# Minibinder design against a Flavobacteriaceae NTF2 family protein

The target is a nuclear transport factor 2 family protein from Flavobacteriaceae.

Target sequence: MKKIFFVFILITIFMTQVQAQNNDIQLIEKTINYYLDGMTKHNAKSFEKAFHPNATMKWIDKKYEEVNAIEALSAYVNANDPVKTKTSIMAINTAGDAANAQLELEYDTFSYIDFMHLLKIDGKWKIVSKTYSTKTKSNKE

Starting binder: EPSRDYGLSPGAEAAARRLVEWAREGKIASVRLVLKMLPKDLKERTKEYFYDVLGEDIRRKIEDV

In silico complex, binder last:
Amino acid sequence: MKKIFFVFILITIFMTQVQAQNNDIQLIEKTINYYLDGMTKHNAKSFEKAFHPNATMKWIDKKYEEVNAIEALSAYVNANDPVKTKTSIMAINTAGDAANAQLELEYDTFSYIDFMHLLKIDGKWKIVSKTYSTKTKSNKE
Amino acid sequence: EPSRDYGLSPGAEAAARRLVEWAREGKIASVRLVLKMLPKDLKERTKEYFYDVLGEDIRRKIEDV
């Protein structure tokens, strides 16, 4: 009797933790989709919903470079019209209020591979850092 | 102000003016990133806009993008 009740309590605690993690993954996907909407529909306002205001992009341009993400990406999407793009969320990993994600934005001859770091801030997931690389496509596929 | 028409749509020209402001503020990394992401034809016309408005000194900072 007492052992069965204890096991039931442990199973209930485990199920509650699984549900909390699933909710976080869905919320992270929502945040990432604001970014993807900004990139694919060229809607700069969506970046403000995806990124923390101080979020940065980092890349190598002969040396390490860092810029404000919302500022740079908004200028990019406002400068030109959308083109056909296929997007994928490749992975999402969470640990408490921290997370990461890997994305692909596929264009005609190349893809961007994005690595996102996120924090849960005031109950909302925000992208705080983006790094990326460019992958050249083979037309054999 | 540019001395000629570079064939930029209103949105592209507004963005080019924004990037010129960044260049004047010394935000060259941001300018280079945005130029790198632009389609080739638009990138080159935006560069020519820059050379016209900002002069030869900016060319050395962005010509290789």
């Amino acid at each position: 009797m007492k052992k069965i009740f204890f096991v039931f309590i442990l199973i209930t605690i485990f199920m509650t933790q699984v549900q909390a993690q699933n909710n976080d993954i869905q919320l992270i996907e929502k945040t990432i989709n604001y970014y993807l909407d900004g990139m694919t529909k060229h809607n700069a306002k969506s970046f403000e919903k995806a990124f923390h205001p101080n979020a940065t992009m980092k890349w190598i341009d002969k040396k390490y470079e860092e810029v404000n993400a919302i500022e740079a990406l908004s200028a990019y999407v406002n400068a030109n019209d959308p083109v056909k793009t296929k997007t994928s969320i490749m992975a999402i990993n969470t640990a408490g209020d921290a997370a990461n994600a890997q994305l692909e934005l596929e264009y005609d001859t190349f893809s961007y591979i994005d690595f996102m770091h996120l924090l849960k801030i005031d109950g909302k997931w925000k992208i705080v850092s983006k790094t990326y690389s460019t992958k050249t496509k083979s037309n054999k596929e | 102000e540019p001395s000629r028409d570079y064939g930029l749509s209103p949105g592209a020209e507004a963005a080019a003016r924004r990037l010129v402001e960044w260049a004047r503020e010394g935000k060259i990394a941001s300018v280079r990133l945005v130029l790198k992401m632009l389609p080739k034809d638009l990138k080159e016309r935006t560069k020519e806009y820059f050379y016209d408005v900002l002069g030869e000194d900016i060319r050395r900072k962005i010509e290789d993008v």

All structures and changes in binding described here are computed, and none has been checked by experiment.

## 1. Ala15→Ile

Ala15, in the binder's first helix, rests against the target's Ala79. Replacing it with isoleucine is predicted to weaken binding greatly, so the starting design remains the template. The variant has no reliable placement on the target. A bulky, β-branched side chain probably does not fit where a methyl group lets two helices approach closely.

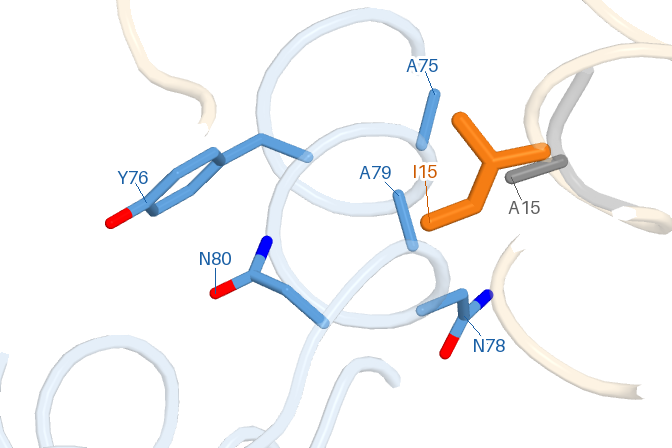
Ala15→Ile laid onto the template's pose near target Ala79, with the old side chain gray, the new one orange and target residues blue. The close-ups each come from a single predicted structure, whose polar contacts are dashed; the text follows the consensus of the predictions, so the two can differ.

## 2. Ala12→His/Ala29→Asn/Leu33→Asn

Binder Ala12, in helix 1, grazes target Asn78 and Ala79. In helix 2, Ala29 lies against target Glu65, and Leu33 against Met57, Trp59 and Tyr132. The combination is expected to reduce affinity and is dropped.

The binder shifts, and none of the new residues holds a steady contact. Putting polar asparagine against a hydrophobic patch is a plausible cause, though the three mutations cannot be judged separately.

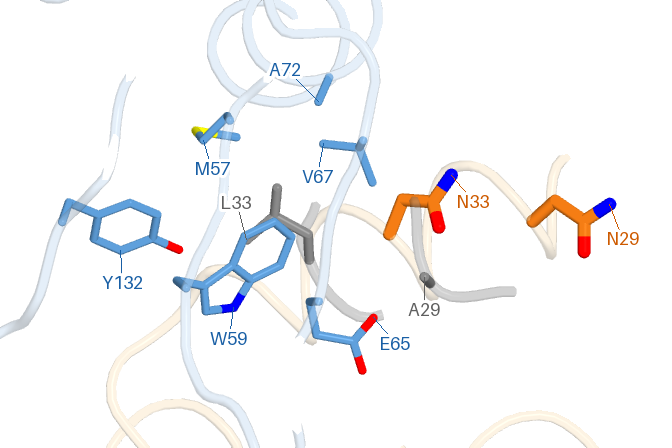
Leu33→Asn and Ala29→Asn with target Met57, Trp59, Glu65 and Tyr132.

## 3. Lys27→Pro

In the loop before binder helix 2, Lys27 forms a salt bridge with target Glu71. Proline here is computed to be strongly unfavorable, and lysine stays. No dependable bound structure emerges. Proline removes the positive charge and restricts the backbone, and either effect could be responsible.

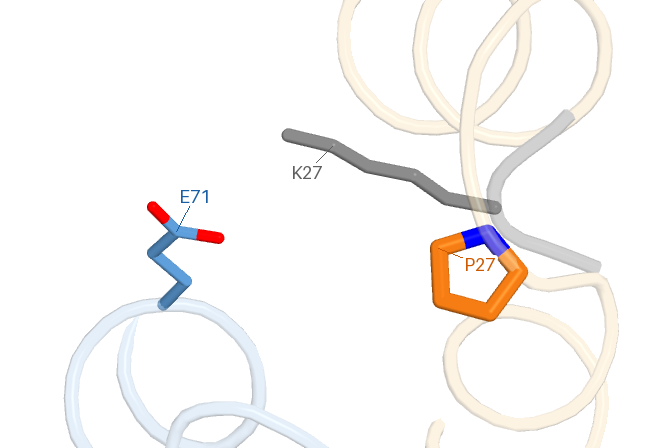
Lys27→Pro beside target Glu71.

## 4. Leu33→Ile

Binder Leu33, which meets target Met57, Trp59 and Tyr132, now changes alone. The mutation is predicted to strengthen binding, and this variant becomes the template.

Ile33 keeps Trp59 and Tyr132 and trades Met57 for the target's Val67. Isoleucine is as large and nonpolar as leucine but branches nearer the backbone, a shape that may fit this face of the target's strands better.

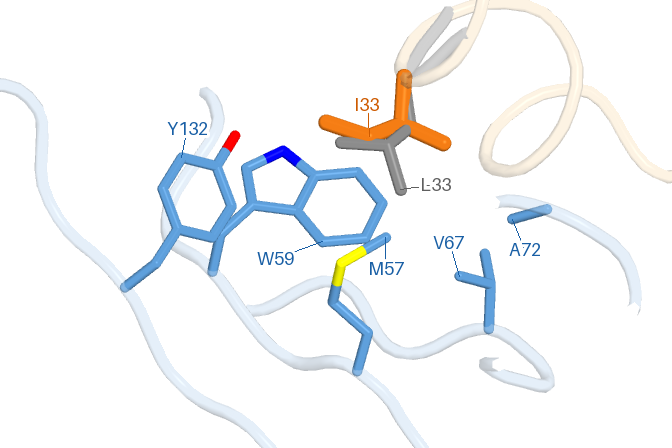
Leu33→Ile among target Met57, Trp59, Val67 and Tyr132.

## 5. Met37→Leu

Met37 reaches from binder helix 2 to target Leu73, Tyr76 and Tyr112. Leucine is predicted to diminish binding sharply and is not kept. The complex can no longer be modelled with confidence. Being hydrophobic is apparently not enough here: the site may need methionine's longer, unbranched, flexible chain.

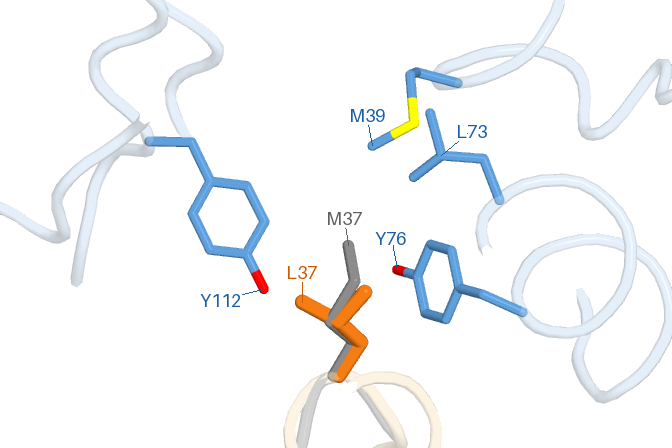
Met37→Leu laid onto the template's pose, with target Met39, Leu73, Tyr76 and Tyr112.

## 6. Met37→Arg

The same methionine, lodged among target Leu73, Tyr76 and Tyr112, next becomes arginine. This is expected to reduce affinity greatly, leaving the template unchanged. Again there is no trustworthy bound arrangement. Arginine has length and flexibility, but its large charged tip is probably costly to bury among nonpolar groups.

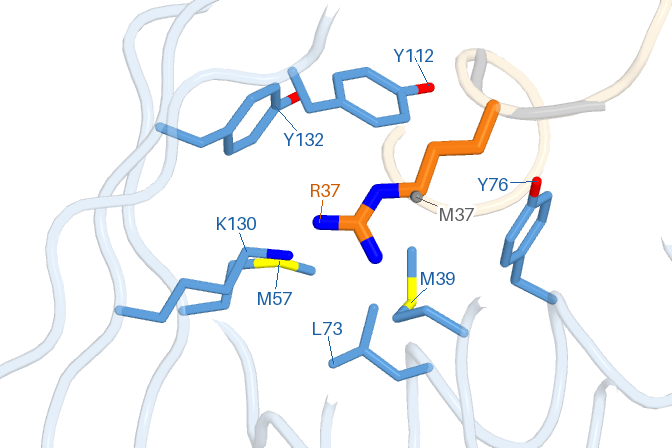
Met37→Arg laid onto the template's pose, with target residues including Leu73, Tyr76, Tyr112 and Lys130.

## 7. Trp22→Phe

Trp22, in binder helix 1, leans on target Glu71 and Ala75. Phenylalanine is predicted to boost binding and joins Ile33 in the template.

Phe22 touches the same two residues, and binder Lys27 gains packing against Glu71. The smaller ring may cover the target helix adequately while leaving the lysine more room.

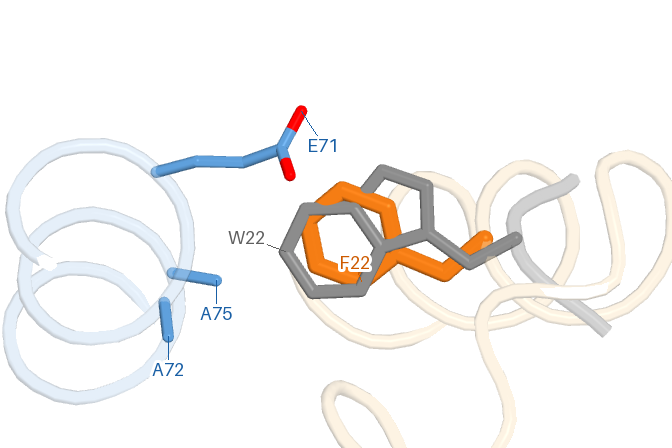
Trp22→Phe with target Glu71, Ala72 and Ala75.

## 8. Leu19→Lys

Binder Leu19, also in helix 1, only brushes target Ala75. Lysine is predicted to be very harmful and is discarded.

Lys19 makes a hydrogen bond to target Asn80, but with the binder in a different position. Leucine may support the packing of the binder's own helices, a role that a new polar contact would not replace.

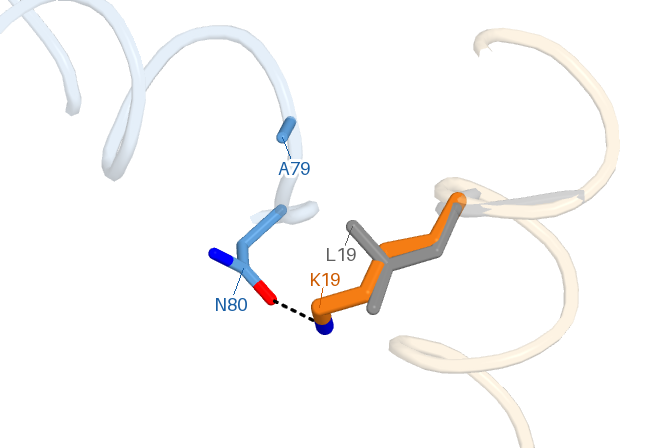
Leu19→Lys near target Ala79 and Asn80, with the template laid onto the new pose.

## 9. Lys36→Gln/Met37→Ala/Leu38→Met

In binder helix 2, Lys36 lightly contacts target Trp59 and Tyr132, while Met37 meets Leu73, Tyr76 and Tyr112. Leu38, in the following loop, sits against target Tyr76 and Asn80. The set is computed to be highly unfavorable, and the template stands.

The variant cannot be placed reliably. Losing most of the Met37 side chain is a likely contributor, given trials 5 and 6, but the other mutations may also matter.

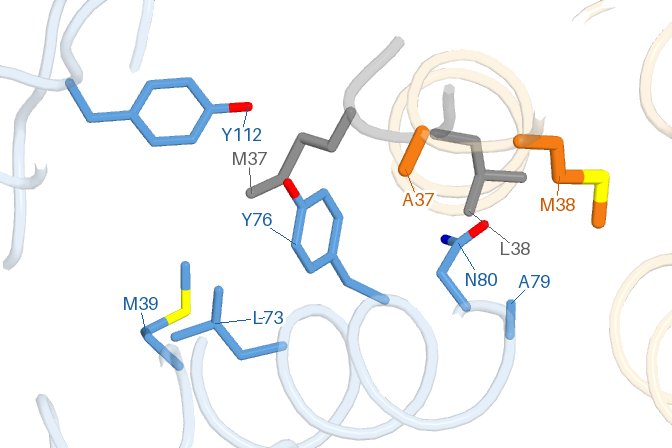
Met37→Ala and Leu38→Met with target Leu73, Tyr76, Asn80 and Tyr112.

## 10. Ala29→Asp

In the current template, binder Ala29 skims target Trp59, Glu65, Glu66 and Val67. Aspartate is predicted to weaken binding severely, so alanine remains. The binder moves, and Asp29 finds no steady partner. Repulsion from the two target glutamates is a reasonable explanation.

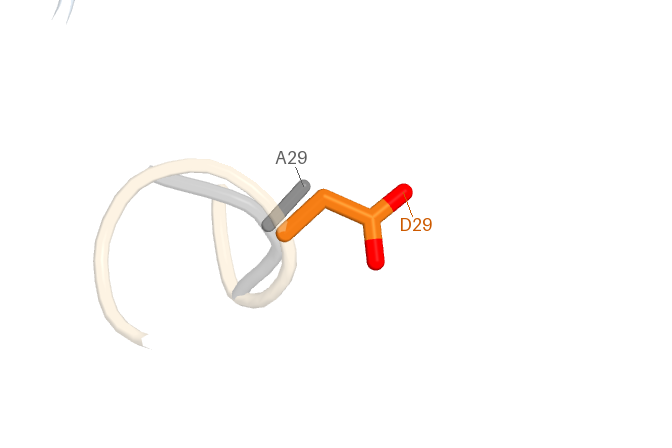
Ala29→Asp with the template laid onto the new pose, where no target residue is near enough to draw.

## 11. Lys43→Arg/Thr46→Met/Phe50→Leu

All three positions lie in binder helix 3, and none has a lasting contact with the target. Together the mutations are expected to enhance affinity, and all enter the template.

Met46 just reaches target Ala79, while Arg43 and Leu50 make no steady contact, and binder Lys27 loses its added packing on Glu71. These contacts do not explain the gain. Better packing within the binder is possible, but no single mutation can be credited.

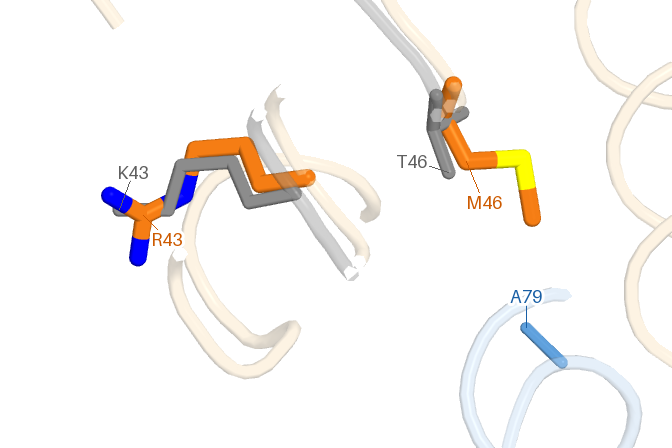
Thr46→Met and Lys43→Arg with target Ala79.

## 12. Ala29→Phe/Ser30→Glu/Met46→Val

These binder residues make only glancing contacts: Ala29 with target Trp59 and Glu65 through Val67, Ser30 with Val67 and Glu71, and Met46 with Ala79. Changing them is predicted to diminish binding greatly, and the variant is set aside.

In an altered pose, Phe29 lies on target Glu71 and Glu30 on Ala75, while Val46 has no steady contact. Extra bulk at 29, or an acid near Glu71, could have displaced helix 2.

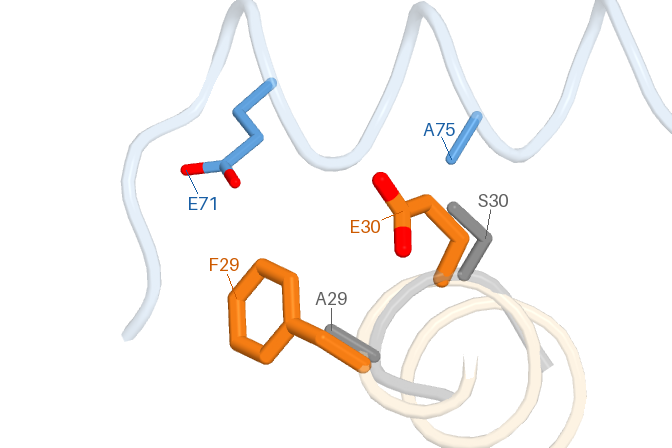
Ala29→Phe and Ser30→Glu near target Glu71 and Ala75, with the template laid onto the new pose.

## 13. Val34→Thr

Val34, in binder helix 2, nestles against target Ala72, Ala75 and Tyr76. Threonine is computed to be very unfavorable and is not adopted.

The binder repositions, and Thr34 retains only Tyr76. Since the two side chains have nearly the same shape, the likely problem is a hydroxyl replacing a methyl on a nonpolar surface.

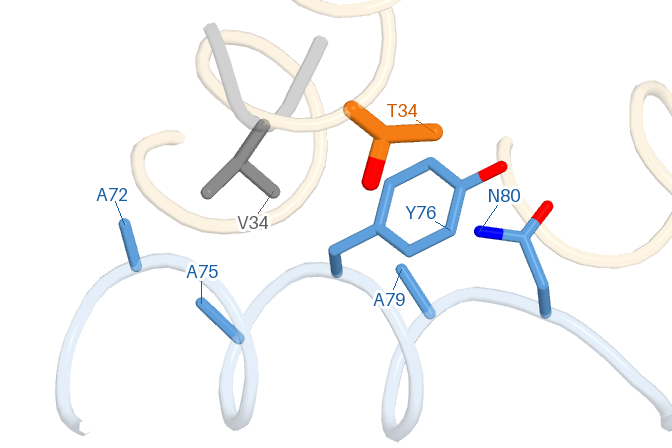
Val34→Thr with target Ala72, Ala75 and Tyr76.

## 14. Ala15→Pro/Lys36→Ile/Leu42→Glu

Binder Ala15 contacts target Ala79, Lys36 grazes Trp59, and Leu42, in helix 3, rests on Asn80. These mutations are expected to reduce affinity steeply, and none is retained.

No convincing complex is found. Proline may disrupt helix 1, and glutamate puts a charge where leucine packed, but their effects are not separated.

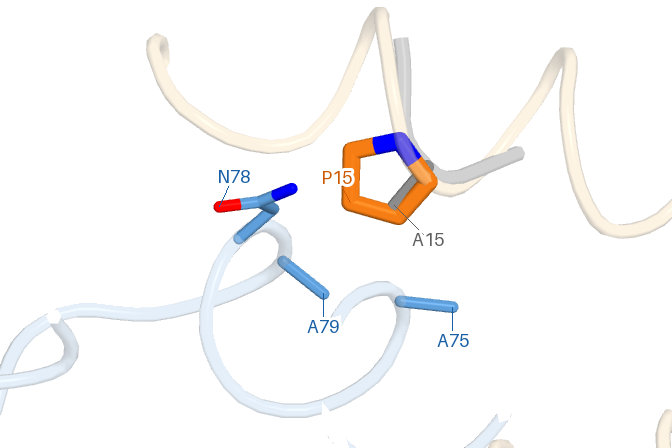
Ala15→Pro laid onto the template's pose, with target Ala75, Asn78 and Ala79.

## 15. Leu38→Glu

The binder's loop residue Leu38 lies across target Tyr76 and Asn80. Glutamate is predicted to be harmful, so the template keeps leucine.

Glu38 still touches Tyr76 and now hydrogen-bonds to Asn80, and binder Leu42 gains contact with target Ala79. These additions probably fail to repay the cost of partly removing a carboxylate from water.

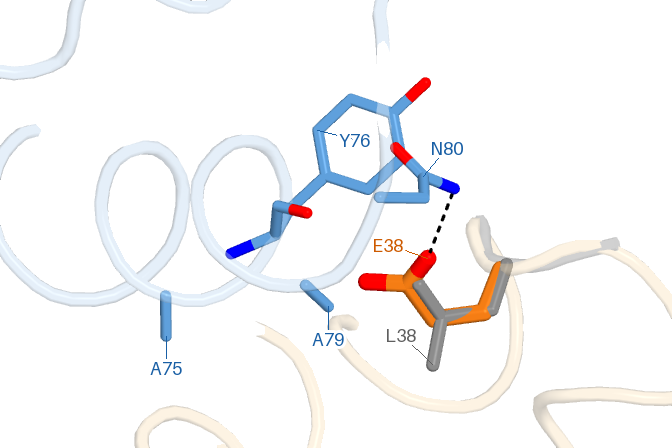
Leu38→Glu with target Tyr76, Ala79 and Asn80.

## 16. Ala15→Trp/Leu38→Ile/Leu42→Gly

Binder Ala15 meets target Ala79, Leu38 meets Tyr76 and Asn80, and Leu42 also touches Asn80. The combination is predicted to weaken binding by a large margin and is dropped.

With the binder reoriented, Trp15 spreads over target Tyr76, Ala79 and Asn80, Ile38 keeps only Tyr76, and Gly42 has no steady contact. The large ring may wedge the helices apart, and glycine may loosen helix 3.

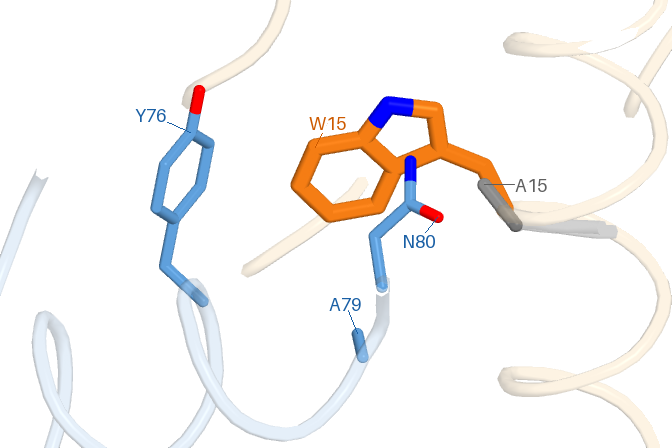
Ala15→Trp near target Tyr76, Ala79 and Asn80, with the template laid onto the new pose.

## The final design and what the target favors

The best design comes from trial 11 and carries Trp22→Phe/Leu33→Ile/Lys43→Arg/Thr46→Met/Phe50→Leu. It is predicted to bind far more strongly than the start, with a confidently modelled interface.

Final binder: EPSRDYGLSPGAEAAARRLVEFAREGKIASVRIVLKMLPKDLRERMKEYLYDVLGEDIRRKIEDV

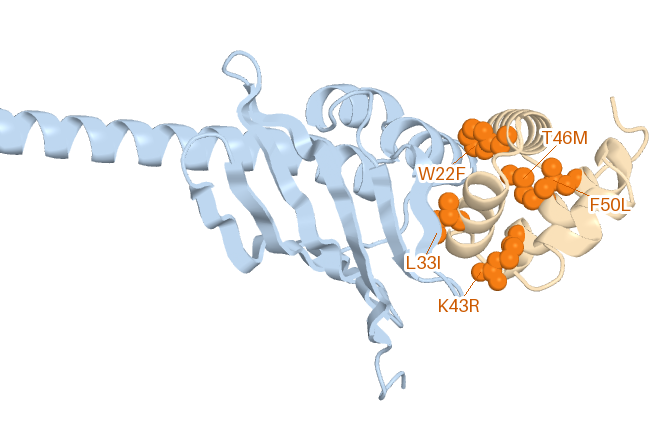
The final complex, with the target pale blue, the binder pale orange and side chains that differ from the start as orange spheres.

The predictions favor a closely fitted hydrophobic center. On the binder, that means isoleucine at 33 against target Trp59, Val67 and Tyr132, valine at 34 against Ala72, Ala75 and Tyr76, and flexible methionine at 37 against Leu73, Tyr76 and Tyr112. Beside these, they favor small Ala15 opposite target Ala79, phenylalanine over tryptophan at 22, and nonpolar Leu38 on Tyr76 and Asn80, with Leu42 alongside.

Salt bridges complete the modelled interface: binder Arg18 and Lys27 pair with target Glu71, Arg32 with Asp61, and Asp64 with Lys62. Of these binder residues, only Lys27 was varied.

The predictions argue against polar or charged replacements at binder positions 19, 34, 37 and 38, leucine at 37, bulk at 15, proline at 27 and an acid at 29. A new hydrogen bond did not make up for the loss of a leucine at either 19 or 38.